The target is a bacterial DUF669 domain-containing protein.

Target sequence: MTRHIPGLHSGQQSLEGNLEGLFLVRVDKASYRWHPQKPFLVLNFVVLEPNAFESQSFDGRLYCTLRALWKLEWFLRDFGYDAELLDRDQVDEKALVGLRGVIRTSQTTVNGRSYQNLDSFAPLEDWPTLTSAPVGAGKQVADGL

Starting binder: MSEAERERLLRRFAEYYQYSYSRNGNRVRLRQYLANFFGGGASKDRYVEMRVNLSALVEESLDKLARAFKRALMLAR

In silico complex, binder last:
Amino acid sequence: MTRHIPGLHSGQQSLEGNLEGLFLVRVDKASYRWHPQKPFLVLNFVVLEPNAFESQSFDGRLYCTLRALWKLEWFLRDFGYDAELLDRDQVDEKALVGLRGVIRTSQTTVNGRSYQNLDSFAPLEDWPTLTSAPVGAGKQVADGL
Amino acid sequence: MSEAERERLLRRFAEYYQYSYSRNGNRVRLRQYLANFFGGGASKDRYVEMRVNLSALVEESLDKLARAFKRALMLAR
Repeated sequence: MTRHIPGLHSGQQSLEGNLEGLFLVRVDKASYRWHPQKPFLVLNFVVLEPNAFESQSFDGRLYCTLRALWKLEWFLRDFGYDAELLDRDQVDEKALVGLRGVIRTSQTTVNGRSYQNLDSFAPLEDWPTLTSAPVGAGKQVADGL
Repeated sequence: MSEAERERLLRRFAEYYQYSYSRNGNRVRLRQYLANFFGGGASKDRYVEMRVNLSALVEESLDKLARAFKRALMLAR
């Protein structure tokens, strides 16, 4: 007789297809969603690393509003999106599929529903240094000029 | 560049990246609060900060500032 241990598997961060943490990913799907006030891209990412989460996937949104463009541009550049399309202010959903990079995610719960946030991005090449970097807590100050 | 031109440039940079902008003389602090970035709302004690010497600002340094800030956001918890 094997015993069922409730919660044994749920120690993982991904219980409902949402993941929180730092991941090396590939874009598997991208679709543009028009909205009169807040158009956005819905992106599906497949985890490549760490191995504990390999092949799991999650969705996230990147808004195409004026206040959110800095984050959309950050994603496009670090994931290696076509520079000519970017220079022409063009987002081609097909050109997003297959792009790889690093993403940090978090979750927000509103009225019992969890939403995946795409918090920050880095190029694929940064993955080894990001997995070995010490984790800062709270306040961080970057040197400027 | 004049001081006015440097401040205009840095303010547009901060506006684009949605940083808070706080200037004291020649020193500018740019902050992005992690509660606003990572959800959760209320904590004003968690932020990423860039300190900029306005008189040293040249247009070419904005790319470096953006990369440093993004790196700090990536490493924050």

All structures and binding effects described here are computed predictions, and none is an experimental finding.

The first step pairs Y16R with F37L, and predicted affinity falls sharply. In the starting design, Y16 on the binder's first helix rests against target L69 and W70 and hydrogen-bonds to E73, while loop residue F37 only grazes target D119. The variant has no reliable modelled placement. Losing the tyrosine's ring and hydroxyl is a plausible cause, but the two mutations cannot be separated.

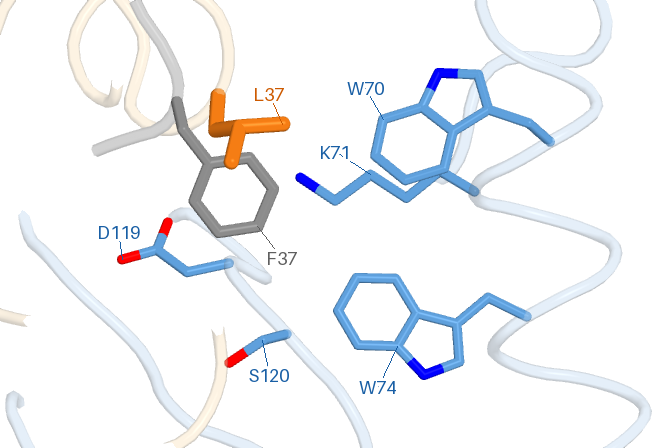
F37L near target W70, K71, W74 and D119, with the old side chain gray, the new one orange and target residues blue. These views use one predicted model apiece and draw its polar contacts as dashes; the text goes by what most predictions agree on, which may be fewer bonds.

Next come L75Q and R77I at the binder's C-terminal end, and predicted affinity is lower. Isoleucine keeps the arginine's contact with target V135 and removes a positive charge near target R104, which looks helpful on paper. Position 75 touches the target only lightly with either side chain. Elsewhere, binder Y16 loses its contact with target L69, which may contribute to the decline.

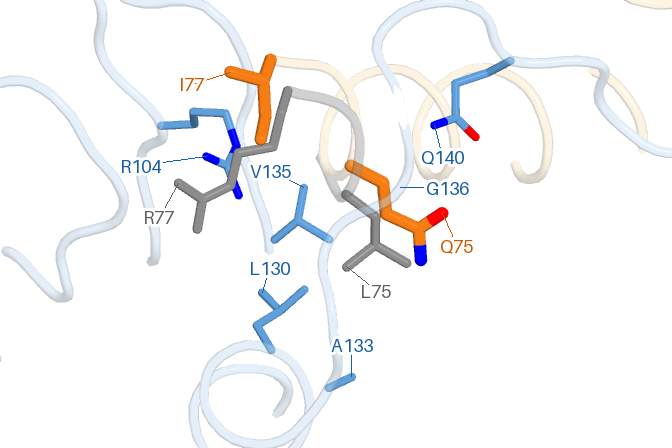
L75Q and R77I with target R104, L130, V135 and Q140.

Y47T, on the binder's third strand, leaves predicted affinity about level. The tyrosine lies against target K139 and shares a backbone hydrogen bond with Q140, whereas threonine makes no lasting contact. A new salt bridge from binder R46 to target D119 may compensate. The starting design remains the baseline.

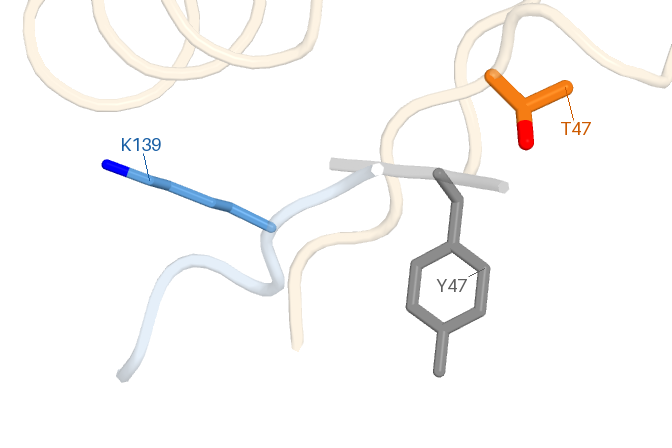
Y47T beside target K139.

With Y47Q at the same position, there is a large predicted loss. No dependable pose emerges to replace the tyrosine's contacts with target K139 and Q140. Since threonine is tolerated, the ring cannot be the whole story. Threonine and tyrosine both suit strands better than glutamine does, so local shape may matter.

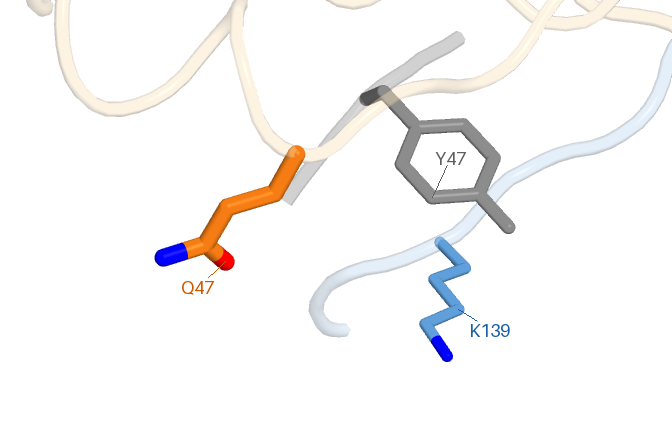
Y47Q laid onto the baseline pose, beside target K139.

Y47D sends predicted affinity steeply down. A negative charge near target K139 might seem attractive, yet the binder cannot be placed with confidence. Aspartate is a poor strand former, which fits the idea that this position supports the backbone's shape.

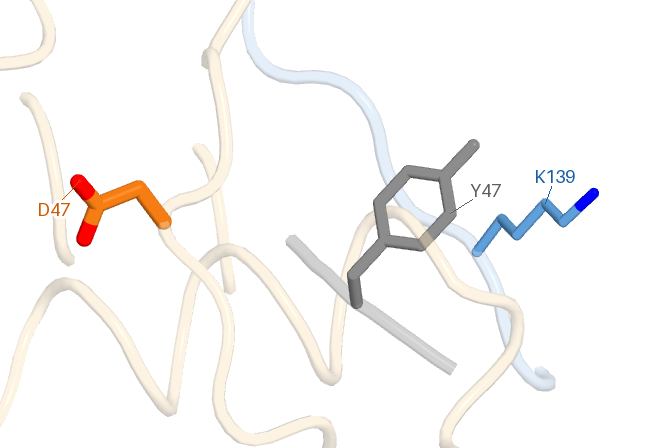
Y47D superimposed on the baseline pose, next to target K139.

Y17H, on the first helix, makes little difference to predicted affinity. The tyrosine sits against target W70, and the smaller histidine ring only brushes it. Binder E49 and L65 also lose their contacts with target V141 and G144. This baseline seems to tolerate the looser fit, but the mutation is not kept.

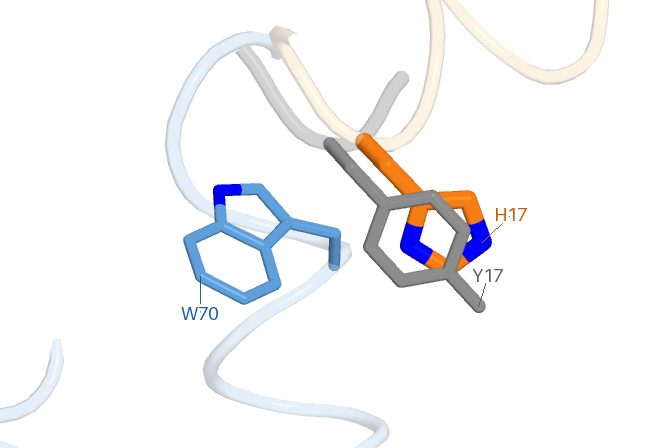
Y17H next to target W70.

Combining M50H and A56V gives much lower predicted affinity. In the baseline, M50 on the third strand skims target A142, and loop residue A56 contacts L145, the target's last residue. A polar ring might unsettle the strand, or a branched valine might strain the loop. With no trustworthy pose, neither idea can be checked.

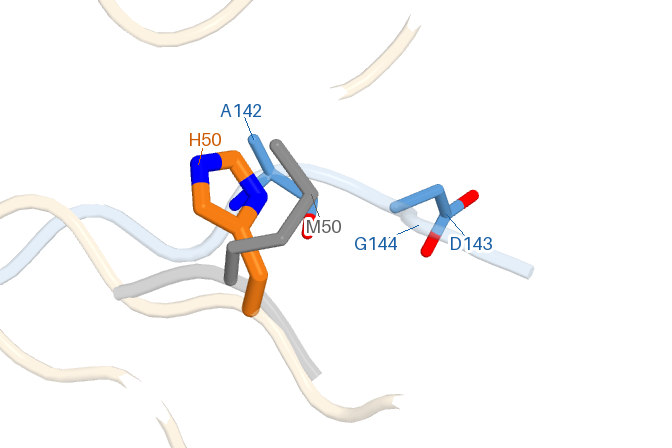
M50H overlaid on the baseline pose, with target A142, D143 and G144.

K70A and R71Y, neighbors on the binder's second helix, bring a large predicted loss. K70 lies against target W74, while R71 has no persistent partner. Alanine lacks the long chain that can cover a tryptophan ring, but the new tyrosine could also be responsible, and the variant's placement is too uncertain to tell.

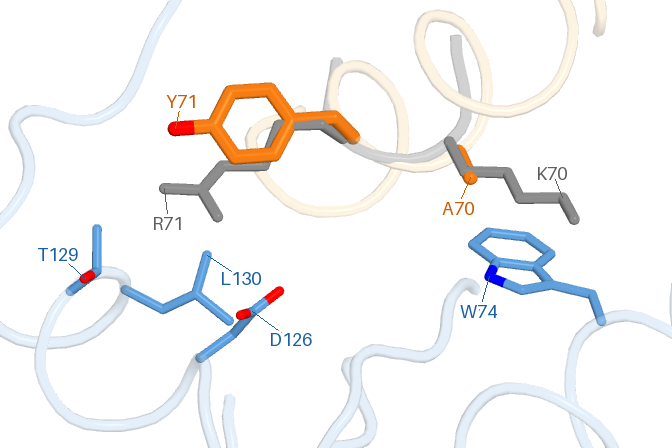
K70A and R71Y among target W74, D126, T129 and L130.

The next step is Y19M, and predicted affinity rises sharply. Neither side chain at this loop position holds a contact with the target. The differences appear along the binder's third strand, where Y47 gains a backbone hydrogen bond to target G138, and R51 and N53 each gain one to L145. Binder R51 gives up its bond to target G144, and both E49 and R51 lose contact with V141.

The effect is presumably indirect: a flexible methionine may let the binder settle into a better pairing with the target's C-terminal tail. Y19M joins the baseline.

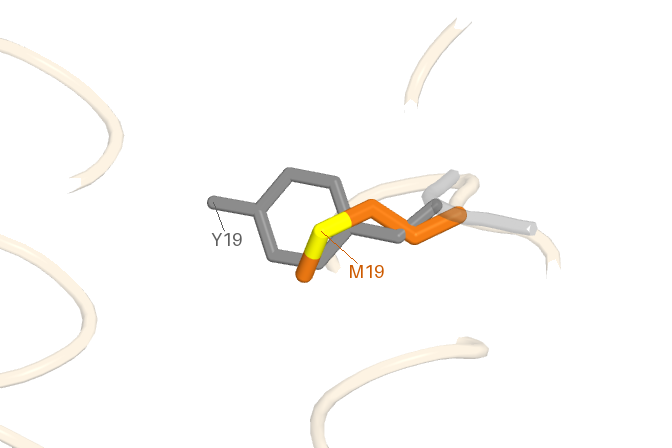
Y19M, with no target residue close enough to be drawn.

A68R, on the second helix, leaves predicted affinity essentially unchanged. The alanine sits against target D143, but arginine only grazes A142 and D143 and forms no salt bridge. Binder R71 gains contact with target L130, while the backbone bonds to L145 and the contact between binder A72 and target A142 disappear. These changes may offset one another, and the baseline stays.

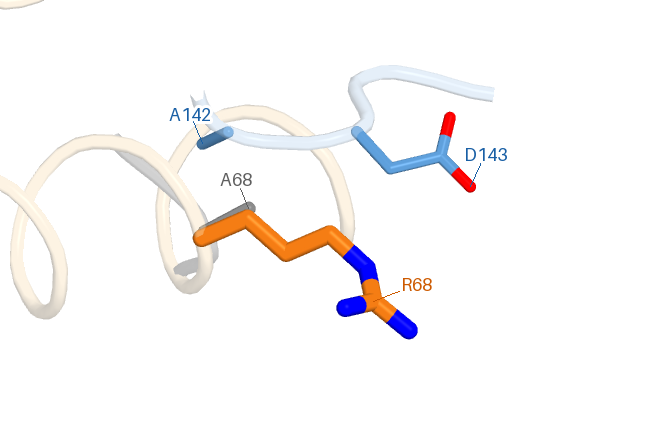
A68R alongside target A142 and D143.

Predicted affinity drops heavily with E49L. The glutamate, on the third strand, makes backbone hydrogen bonds to target Q140 and A142. Leucine could in principle make the same bonds, so the old contacts do not explain why the variant lacks a reliable pose.

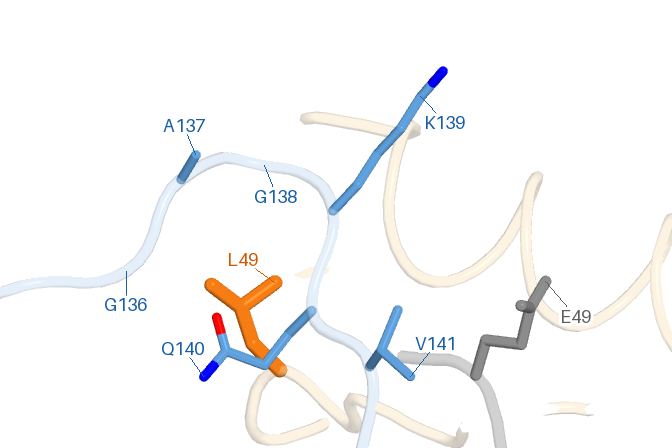
E49L laid onto the baseline pose, beside the target stretch from G136 to V141.

Further along that strand, V52I with N53I makes predicted affinity far lower. In the baseline, V52 touches target L145 and N53 bonds to its backbone. Two isoleucines may crowd the end of this pairing, though no credible placement is available to show it or to single out either mutation.

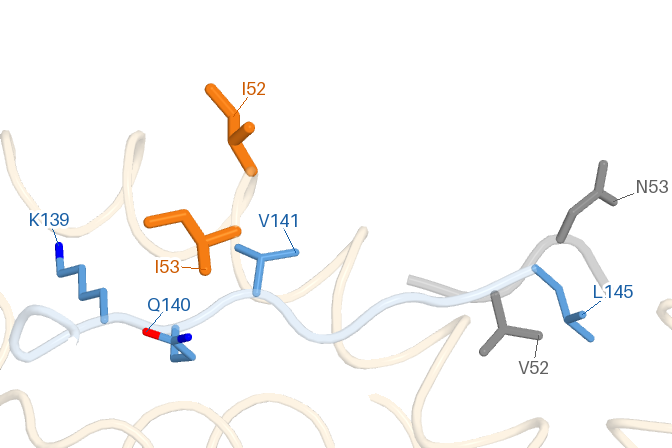
V52I and N53I superimposed on the baseline pose, with target K139, Q140, V141 and L145.

A56E produces no clear predicted gain or loss. On this baseline the alanine only skims target L145, and glutamate does the same. The loop position appears to have room for a charged side chain without profiting from it, so alanine stays.

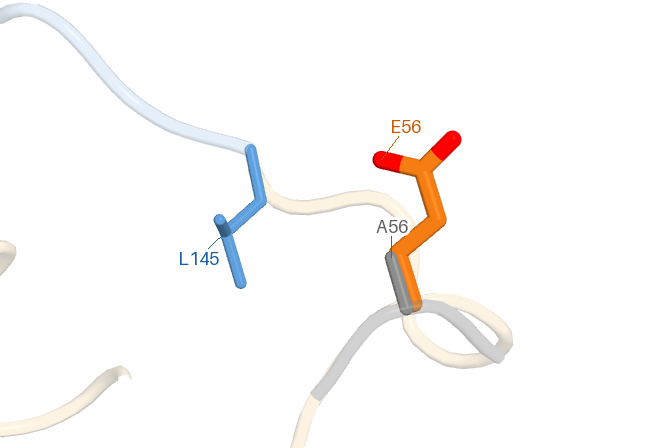
A56E near target L145.

For Y17F, predicted affinity is lower. Phenylalanine still rests on target W70, but the tail pairing shifts. Binder R51 now contacts target V141 and bonds to the backbone of A142 and G144, while both bonds to L145 vanish, as does binder A68's contact with target D143. Histidine was tolerated on the earlier baseline, so a polar group on this ring may help, although no direct bond to the target accounts for that.

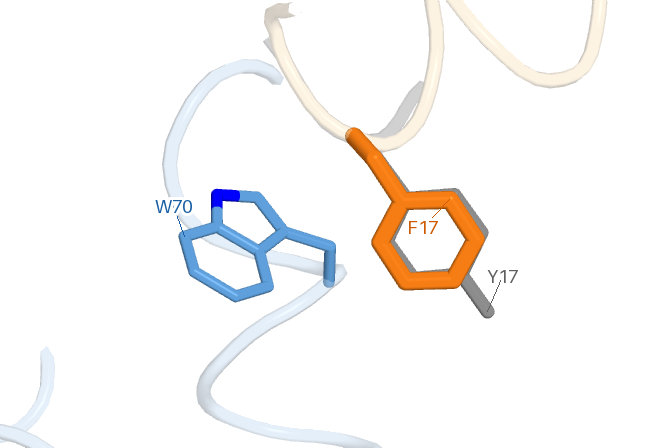
Y17F against target W70.

E49R results in a steep predicted loss. The glutamate's backbone bonds to target Q140 and A142 give way to an uncertain pose. Since both leucine and arginine fare badly, the negative charge may matter, perhaps within the binder or through attraction to target K139.

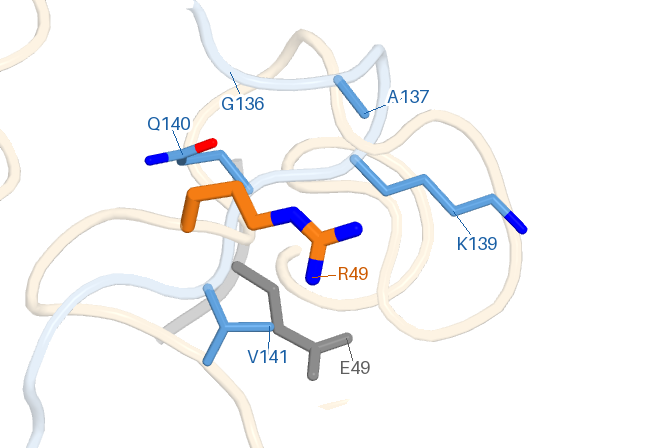
E49R overlaid on the baseline pose, with target G136, A137, K139, Q140 and V141.

R46E and K70Q together yield a predicted gain. Position 46 loses its contact with target G138, and neighboring Y47 loses its contact with K139 and its backbone bonds to G138 and Q140. Glutamine at 70 keeps the lysine's contact with target W74. Meanwhile, binder Y16 adds a hydrogen bond to the backbone of target L69, and binder F37 settles against target W70, its backbone bonding to K71.

The binder seems to trade some hold on the tail for a closer fit around the target's tryptophan-bearing helix. Neither mutation can be credited alone, and both enter the baseline.

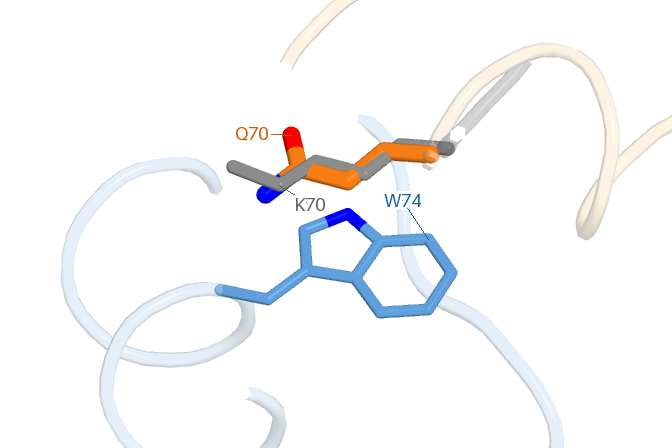
K70Q beside target W74.

When F38Y is paired with Y47L, predicted affinity falls a long way. Loop residue F38 rests against target D119, and Y47 now both touches and hydrogen-bonds to target Q140. Leucine cannot form a side-chain hydrogen bond, and the added hydroxyl at 38 may not fit. Either could explain the absence of a dependable pose.

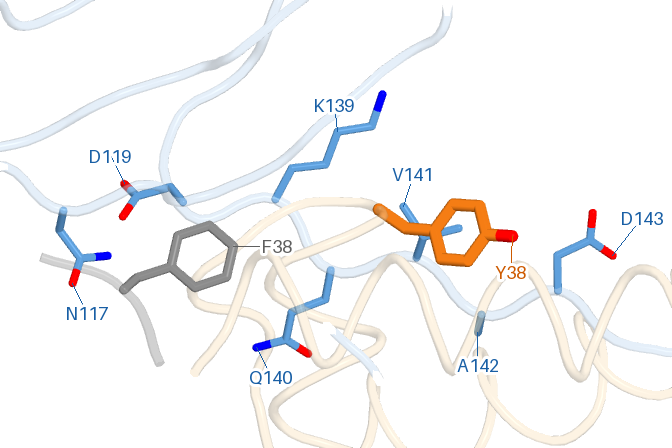
F38Y laid onto the baseline pose, with target N117, D119 and K139 through D143.

A76G, at the end of the second helix, lowers predicted affinity. Both residues only brush target G136, A137 and G138, but backbone-mediated bonds are lost from binder F37 to target N117 and from binder E49 to target V141. Glycine may loosen the helix, with effects felt elsewhere.

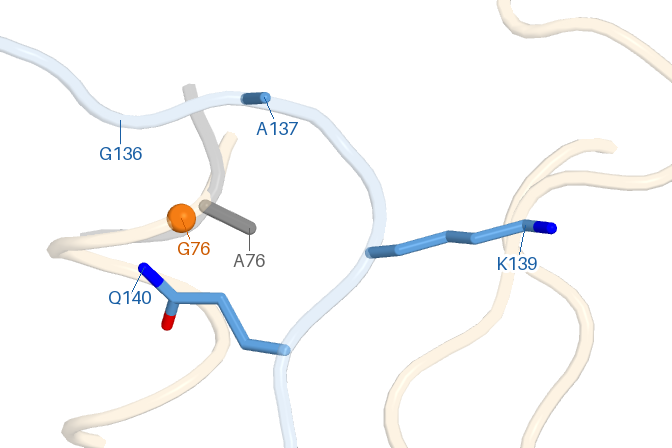
A76G near target G136, A137, K139 and Q140.

The best design carries Y19M, R46E and K70Q. Its predicted affinity is far higher than the starting binder's, and its interface is modelled with confidence.

Final binder: MSEAERERLLRRFAEYYQMSYSRNGNRVRLRQYLANFFGGGASKDEYVEMRVNLSALVEESLDKLARAFQRALMLAR

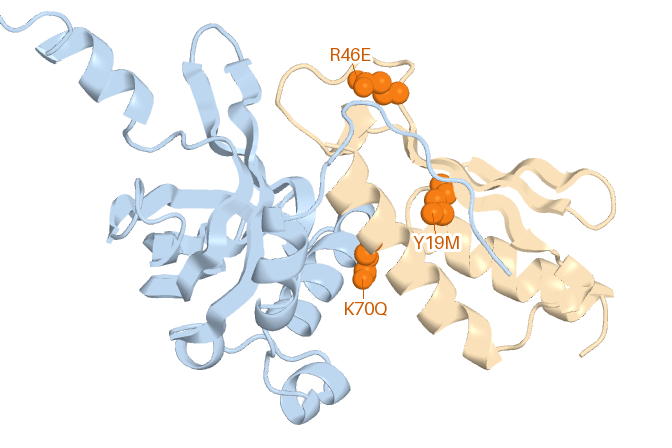
The final complex, with the target pale blue, the binder pale orange and the mutated side chains as orange spheres.

For this target, the predictions favor a binder that covers its two helical tryptophans with aromatic and long side chains. Binder Y16, Y17, Q32, F37, F69 and L73 gather around target W70, while Q70 and L73 cover target W74. Tyrosine suits position 16, where it also bonds to target E73, and is preferred to phenylalanine at 17.

Nearby, binder M74 occupies a largely hydrophobic patch that includes target L22, F121, A122 and L130. Binder R71 pairs with target D126, and the loop from F37 to G40 offers backbone bonds to target K71, S106, Q107, N117 and D119. Many of these positions were never varied alone, so their roles are read from the modelled structure.

The target's tail is held by the binder's third strand, with A56, L57 and S61 around target L145. Here the predictions favor glutamate at 49 and a strand-friendly tyrosine at 47, where threonine was also tolerated. Away from the interface, they favor methionine over tyrosine at 19. They argue against glutamine or aspartate at 47, leucine or arginine at 49, the isoleucine pair at 52 and 53, and glycine at 76.